Target, a UspA domain-containing protein from Liquorilactobacillus nagelii: MTQPYQRILFATDQSENNITALERTAEYANKNNIQLDILYVLDPAIAGFGNTQIELSSESLYHLEEKSIGQLEIIKRRLIISGSSIYQVHVHLRIGDPRIIVAQEFPTEYQNDLIVLSSSRKNHLQRFFTGSVSSYVIKNAQADVVVMH

Starting minibinder, 94 residues: DRDRDRDRDRDRFRFDFREFEEEEEEEEDDGGRFRFSVARISDNEDTVKLLLLIQTPNGDIYSRNIEIPPDSNAYRDAIRYFIPVAVQFLGGDQ

Backbone model:
Amino acid sequence: MTQPYQRILFATDQSENNITALERTAEYANKNNIQLDILYVLDPAIAGFGNTQIELSSESLYHLEEKSIGQLEIIKRRLIISGSSIYQVHVHLRIGDPRIIVAQEFPTEYQNDLIVLSSSRKNHLQRFFTGSVSSYVIKNAQADVVVMH
Amino acid sequence: DRDRDRDRDRDRFRFDFREFEEEEEEEEDDGGRFRFSVARISDNEDTVKLLLLIQTPNGDIYSRNIEIPPDSNAYRDAIRYFIPVAVQFLGGDQ
């Protein structure tokens, strides 16, 4: 039976709790010969909020970008070791509002027809229904959306 | 509340996003079955935008937005096509 998806977007927050959801998604994509885009969105507003008086200069943002790209390449390497195709798994970094980027901008550019998000906690479901990134994506994306726990 | 109650009676399988948080926590014990919901997101003269939702017992959510003509029964076909796709992804086997 043919499944309908050609290109999946997985939006990661790069936490360790995302890895199970990502591995489930990659296994599905590999089994069905589907392209997989793994995306991290670096939000400058949130990145500065968690720091204790670290100034969000261009230099500080550059270091965050460099670290984030490195973590994405580690994730890709891990999936390839687990059996994913190097030609089908792609990693991406974007800077900006994750709601807009995940729901609209990225899928318009890459033509993803499925968006996958993960939640590691039940209180995330409560935030999901009160305006979280997942709630925005579910309401506004043209693609199908999965939120994994 | 009357609008909320009226919406629940019409669409027994839909989430009410503004109030679902409280009900979802109380329904954790009902975790042996899938939940299917349909919610109306927007209306205009030409289209109705519907949100189709399935929630698994372990809390995964699968959703699709559709646009159909007003007063159309095409949503039944959309549901019929959506459920197998969601189940295939969630179940893994064909």
């Amino acid at each position: 039976m043919t499944q309908p998806y050609q290109r999946i977007l997985f939006a990661t927050d790069q936490s360790e709790n995302n890895i199970t959801a990502l591995e489930r998604t990659a296994e599905y994509a590999n089994k069905n010969n589907i392209q997989l885009d793994i995306l991290y969105v670096l939000d400058p507003a949130i990145a500065g909020f968690g720091n204790t008086q670290i100034e969000l200069s261009s230099e500080s943002l550059y270091h965050l970008e460099e670290k984030s790209i490195g973590q994405l390449e580690i994730i890709k390497r891990r999936l390839i070791i687990s059996g994913s195709s190097i030609y089908q798994v792609h990693v991406h970094l974007r800077i900006g509002d994750p709601r807009i980027i995940v729901a609209q901008e990225f899928p318009t550019e890459y033509q993803n027809d499925l968006i996958v998000l993960s939640s590691s906690r039940k209180n995330h479901l409560q935030r999901f229904f009160t305006g979280s990134v997942s709630s925005y994506v579910i309401k506004n994306a043209q693609a199908d959306v999965v939120v994994m726990h | 509340d009357r609008d909320r109650d009226r919406d629940r009676d019409r669409d027994r399988f839909r989430f009410d996003f503004r109030e679902f948080e409280e009900e979802e926590e109380e329904e954790e014990d009902d975790g042996g079955r899938f939940r299917f919901s349909v919610a109306r997101i927007s209306d205009n003269e030409d289209t109705v935008k519907l949100l189709l939702l399935i929630q698994t017992p372990n809390g995964d959510i699968y959703s699709r937005n559709i646009e159909i003509p007003p007063d159309s029964n095409a949503y039944r076909d959309a549901i019929r096509y959506f459920i197998p796709v969601a189940v295939q992804f969630l179940g893994g086997d064909q």

The site centres on the target strand running from Asp144 to Met148, which pairs with the binder's third strand through backbone hydrogen bonds. On one side, target Phe129 and Ile138 meet the binder's sheet and a loop. On the other, target Pro4, Tyr5, Tyr28 and Leu114 meet the binder's second helix. All structures and outcomes here are computed, not measured. Each variant is compared with its parent, the best design up to that point.

Histidine in place of Phe17, with proline in place of Arg64, is predicted to impair binding, so the parent stays. Binder position 17 loses its contact with target Phe129, and position 64 its salt bridge to target Asp144. Proline also suits a paired strand poorly, though either mutation could be responsible.

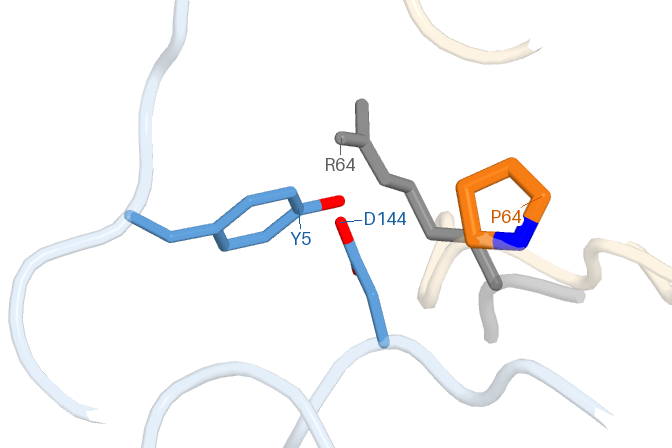
Proline in place of Arg64 near target Tyr5 and Asp144, with the old side chain gray, the new one orange and the target's residues blue. Here and below, any dashes link polar atoms that lie close in one sampled model; the text follows the consensus of the predictions, so the two can differ.

With glycine in place of Glu25 and aspartate in place of Asn65, binding is likely to be poorer. Binder position 25 makes no lasting contact, but Asn65 hydrogen-bonds to the backbone of target Ile138 and Ala141. Aspartate loses those bonds, plausibly because it cannot donate to backbone carbonyls.

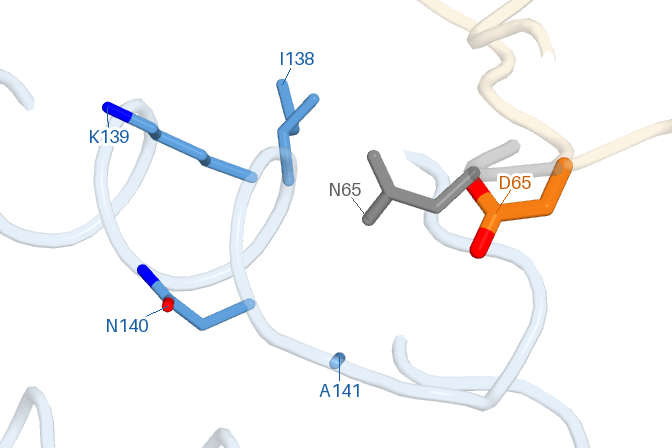
Aspartate in place of Asn65, beside target Ile138, Lys139, Asn140 and Ala141.

The variant with glutamine in place of Glu28 and glycine in place of Ser63 is modelled to engage about as strongly as the parent, and is not kept. Binder position 28 is off the interface. Position 63 bonds to target Val145 through its backbone, which glycine does too.

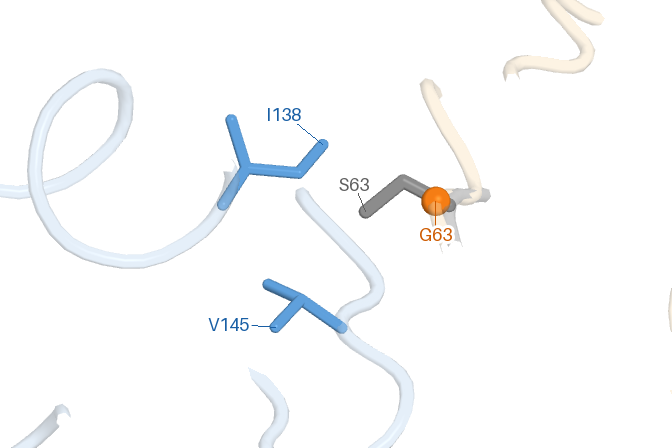
Glycine in place of Ser63, with target Ile138 and Val145.

With phenylalanine in place of Arg6 and leucine in place of Asp93, engagement likely intensifies, and this becomes the parent. Binder position 93 trades a salt bridge to target Lys31 for contact with target Tyr28 and Met148 as the binder repositions. Position 6 has no steady contact, so a greasy side chain meeting a greasy patch is the likelier explanation.

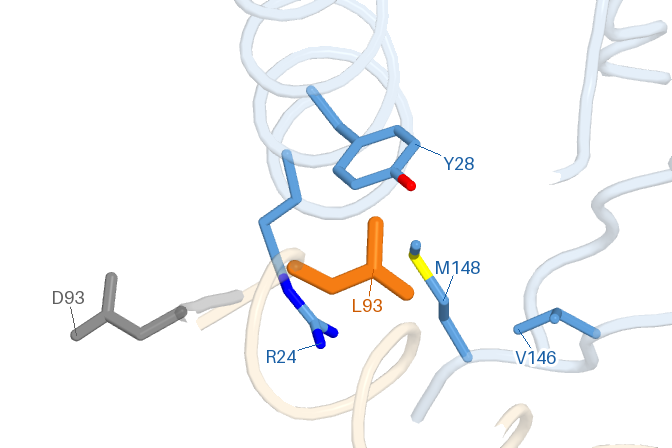
Leucine in place of Asp93 among target Arg24, Tyr28, Val146 and Met148, with the old binder laid onto the new pose.

For serine in place of Asp16, glutamine in place of Glu25 and histidine in place of Asn65, predicted affinity falls. His65 keeps asparagine's bonds and adds contacts with target Lys139 and Asn140, while the other two hardly reach the target. Elsewhere, binder Asp60 loses its salt bridge to target Arg24 and binder Tyr62 its bond to target Asp144, which may outweigh the local gain.

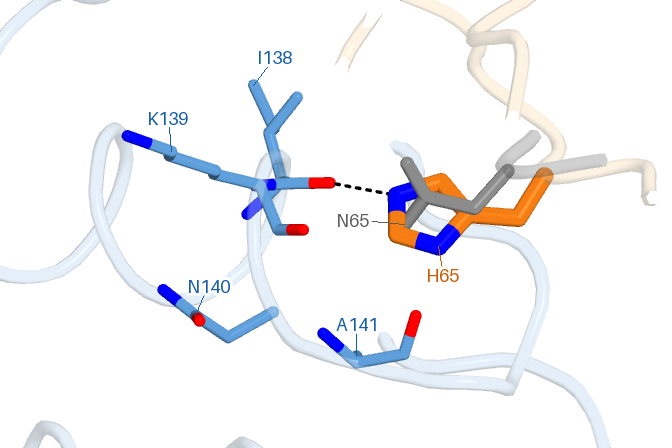
Histidine in place of Asn65, beside target Ile138, Lys139, Asn140 and Ala141.

Tryptophan in place of Phe17, with valine in place of Phe20, doesn't move predicted binding, and neither is kept. The larger ring leaves target Phe128 but keeps Phe129 and reaches Ile138 and Lys139. The smaller valine lets go of target Leu125, so gain and loss may cancel.

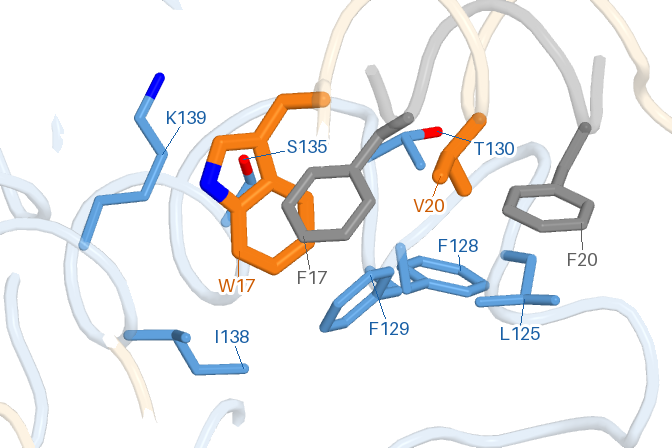
Tryptophan in place of Phe17 and valine in place of Phe20, near target Leu125, Phe128, Phe129, Ile138 and Lys139.

With tyrosine in place of Arg8 and valine in place of Ile61, binding is likely to be better, and both carry forward. Val61 keeps the backbone pairing with target Val147, while its side chain touches target Asn123 instead of Phe128. Binder Tyr8 makes no steady contact, and nothing here clearly explains the gain.

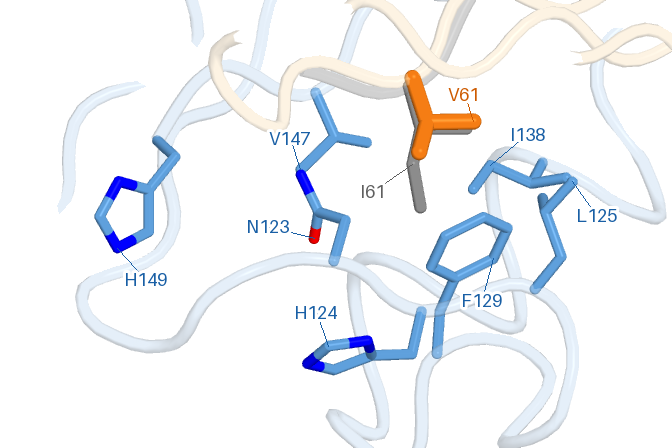
Valine in place of Ile61, near target Asn123, Leu125, Phe129 and Val147.

The variant with leucine in place of Tyr62 and valine in place of Phe89 is expected to bind much as the parent does, and is set aside. Leu62 swaps hydrogen bonds to target Tyr5 and Asp144 for contact with Val146. Val89 no longer reaches target Leu114 or Val146, though new contacts from binder Val85 and Gln88 may compensate.

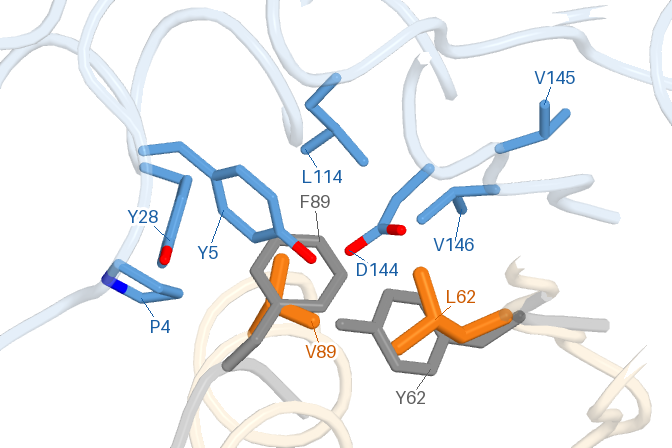
Leucine in place of Tyr62 and valine in place of Phe89, near target Tyr5, Tyr28, Leu114, Asp144 and Val146.

With phenylalanine in place of Ser63 and valine in place of Phe89, engagement likely fades. Phe63 adds nonpolar contact with target Phe128, Ile138, Val145 and Val147, but Val89 now touches only target Tyr5. That loss may be the cost, although Val89 was tolerated alongside Leu62, so context seems to matter.

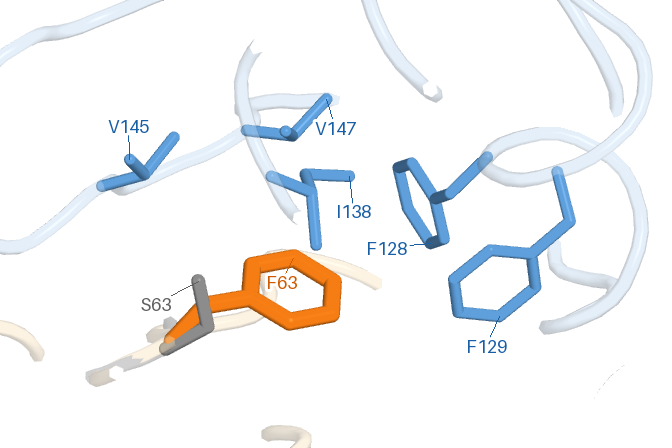
Phenylalanine in place of Ser63, among target Phe128, Phe129, Ile138, Val145 and Val147.

For leucine in place of Tyr62, phenylalanine in place of Ser63 and glutamate in place of Tyr75, predicted affinity improves, giving a new parent. The binder resettles with Phe63 against target Phe128, Phe129, Ile138, Val145 and Val147, and Leu62 against target Val146. Glu75 is off the interface. Covering nonpolar surface on both faces of the strand, with binder Phe89 intact, plausibly helps, but no mutation is isolated.

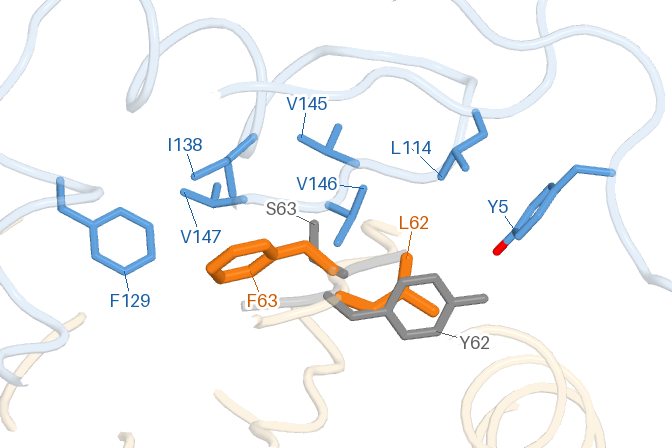
Leucine in place of Tyr62 and phenylalanine in place of Ser63, near target Phe129, Ile138, Val145, Val146 and Val147.

Leucine in place of Arg10, with glutamate in place of Gln88, leaves predicted binding where it was, and the parent stands. Binder position 10 is away from the target. Position 88 gives up a bond to the backbone of target Thr2 and contact with Pro4, and touches Met1 instead, apparently an even trade.

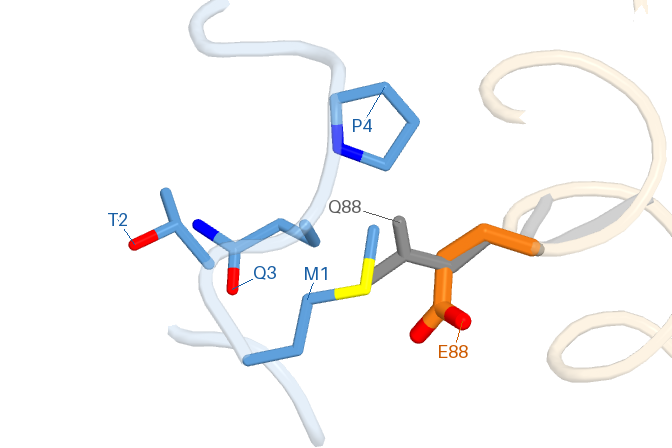
Glutamate in place of Gln88, beside target Met1, Thr2, Gln3 and Pro4.

With asparagine in place of Glu26 and arginine in place of Lys49, binding is likely to be comparable, so neither is adopted. Arginine donates a hydrogen bond to the backbone of target Lys139 just as lysine does, and binder position 26 has no steady contact.

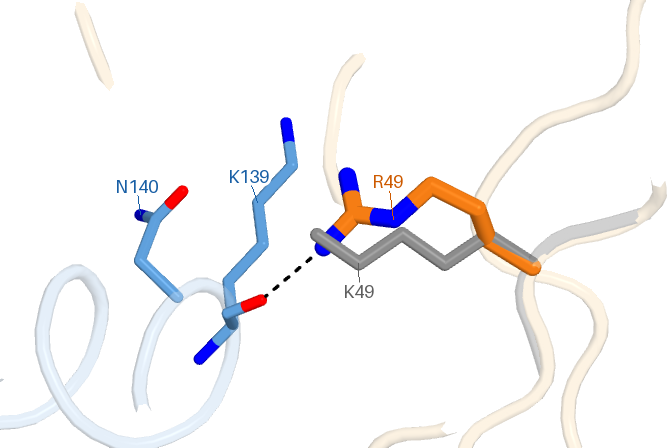
Arginine in place of Lys49, beside target Lys139 and Asn140.

The variant with leucine in place of Arg10, valine in place of Arg18 and glutamate in place of Gln88 is modelled to bind as strongly as the parent, which stays. Only Glu88 is near the target, and it merely grazes Thr2, Gln3 and Pro4. Glutamine's hold on this end of the target again looks dispensable.

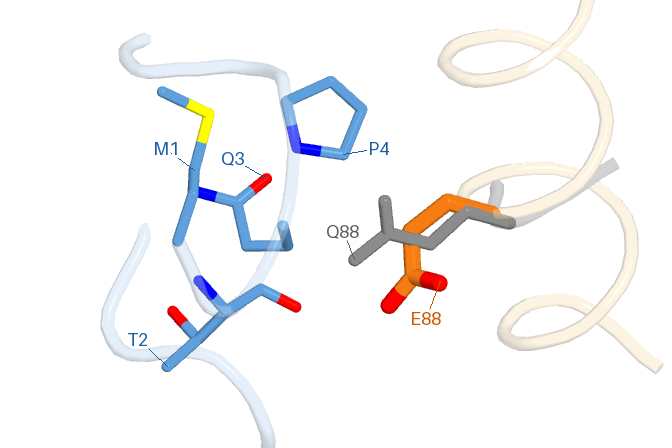
Glutamate in place of Gln88, near target Met1, Thr2, Gln3 and Pro4.

With glutamate in place of Asp43 and arginine in place of Lys49, engagement likely remains steady, and the parent is unchanged. Binder position 43 is off the interface, and Arg49 again bonds to target Lys139. Binder Asn65 switches from the backbone of target Ile138 and Ala141 to that of Lys139, suggesting some freedom in its partners.

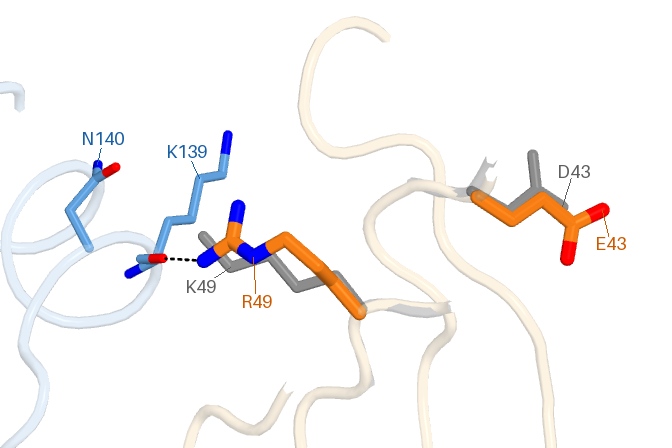
Arginine in place of Lys49 and glutamate in place of Asp43, with target Lys139 and Asn140.

For glutamine in place of Asp60, isoleucine in place of Val61 and valine in place of Phe63, predicted affinity drops. Strand pairing survives, but Gln60 loses the salt bridge to target Arg24 and its snug contact with Met148, and Val63's side chain reaches only target Ile138. Ile61 touches target Phe128 as valine does. Losing the ring at 63 is a plausible cause, though not an isolated one.

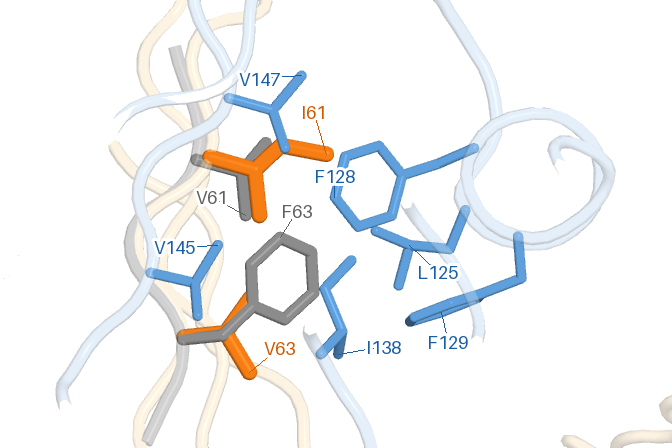
Valine in place of Phe63 and isoleucine in place of Val61, near target Phe128, Phe129, Ile138, Val145 and Val147.

Arginine in place of Phe6, lysine in place of Arg10 and lysine in place of Leu62 are together predicted to impair binding severely. Only Lys62 contacts the target, adding a hydrogen bond to Tyr5 and a salt bridge to Asp144 as the binder shifts. Those gains don't explain the drop, but partly burying a charge against target Val146 could.

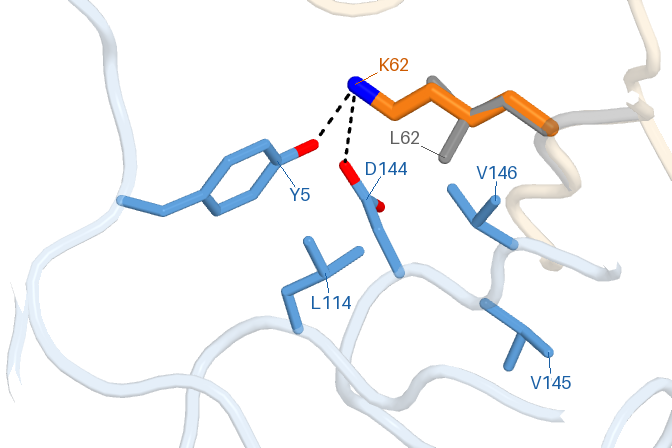
Lysine in place of Leu62, near target Tyr5, Leu114, Asp144 and Val146.

With arginine in place of Phe6, aspartate in place of Arg10 and isoleucine in place of Val85, binding is likely to be similar, and none is kept. Ile85 rests on target Pro4 as valine does, and the other two make no steady contact. Their tolerance here points to Lys62 as the previous variant's problem.

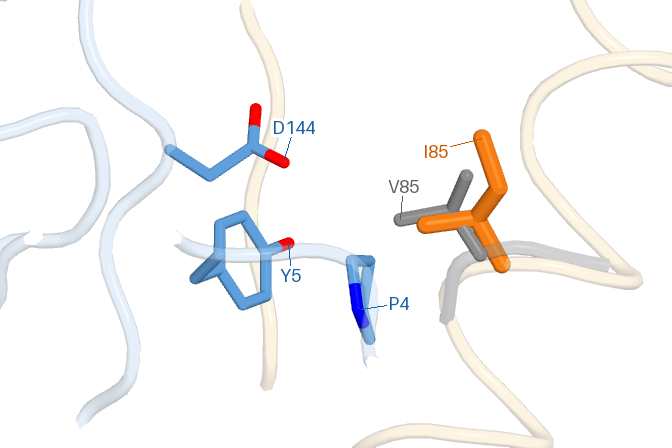
Isoleucine in place of Val85, near target Pro4, Tyr5 and Asp144.

The variant with valine in place of Leu51 and isoleucine in place of Asp60 is expected to match the parent, and is not adopted. Val51 still meets target Phe129 and Ile138. Ile60 loses the salt bridge to target Arg24 but stays against Met148, so that charge pair seems replaceable.

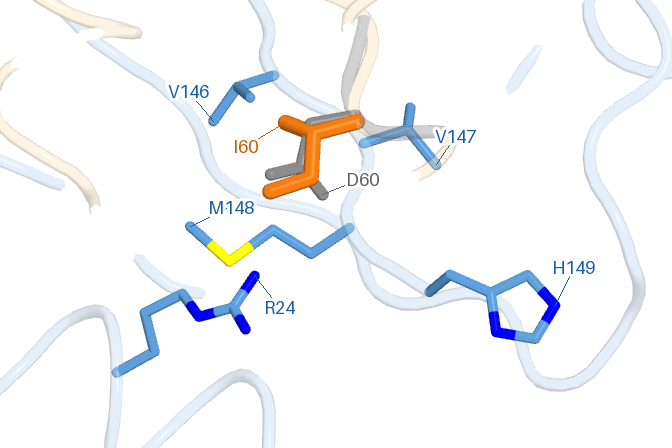
Isoleucine in place of Asp60, near target Arg24, Val147, Met148 and His149.

The best design overall carries Phe6, Tyr8, Val61, Leu62, Phe63, Glu75 and Leu93. It is predicted to bind far better than the start, with a confidently modelled interface.

Final sequence: DRDRDFDYDRDRFRFDFREFEEEEEEEEDDGGRFRFSVARISDNEDTVKLLLLIQTPNGDVLFRNIEIPPDSNAERDAIRYFIPVAVQFLGGLQ

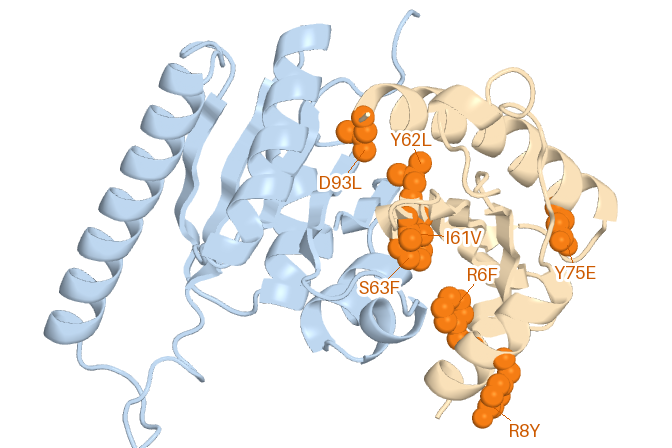
The final complex, with the target pale blue, the binder pale orange and side chains that differ from the start as orange spheres.

For this target, the predictions favor a binder strand paired with target Val145 and Val147 and flanked by nonpolar side chains. That means valine at binder position 61, leucine at 62 over target Val146, and phenylalanine at 63 against target Phe128, Phe129 and Ile138. On the binder's helix, they favor Phe89 against target Tyr5, Tyr28, Leu114 and Val146, and Leu93 against target Tyr28 and Met148.

Around that core, they favor keeping binder Arg64 for target Asp144, asparagine at 65 and lysine or arginine at 49 for the target backbone around Lys139, and aliphatic residues at 51 and 85. Binder positions 60 and 88 look more forgiving. The mutations to avoid, each seen only in combination, are lysine at 62, proline at 64, aspartate or histidine at 65, and shrinking either Phe63 or Phe89 while the other is present.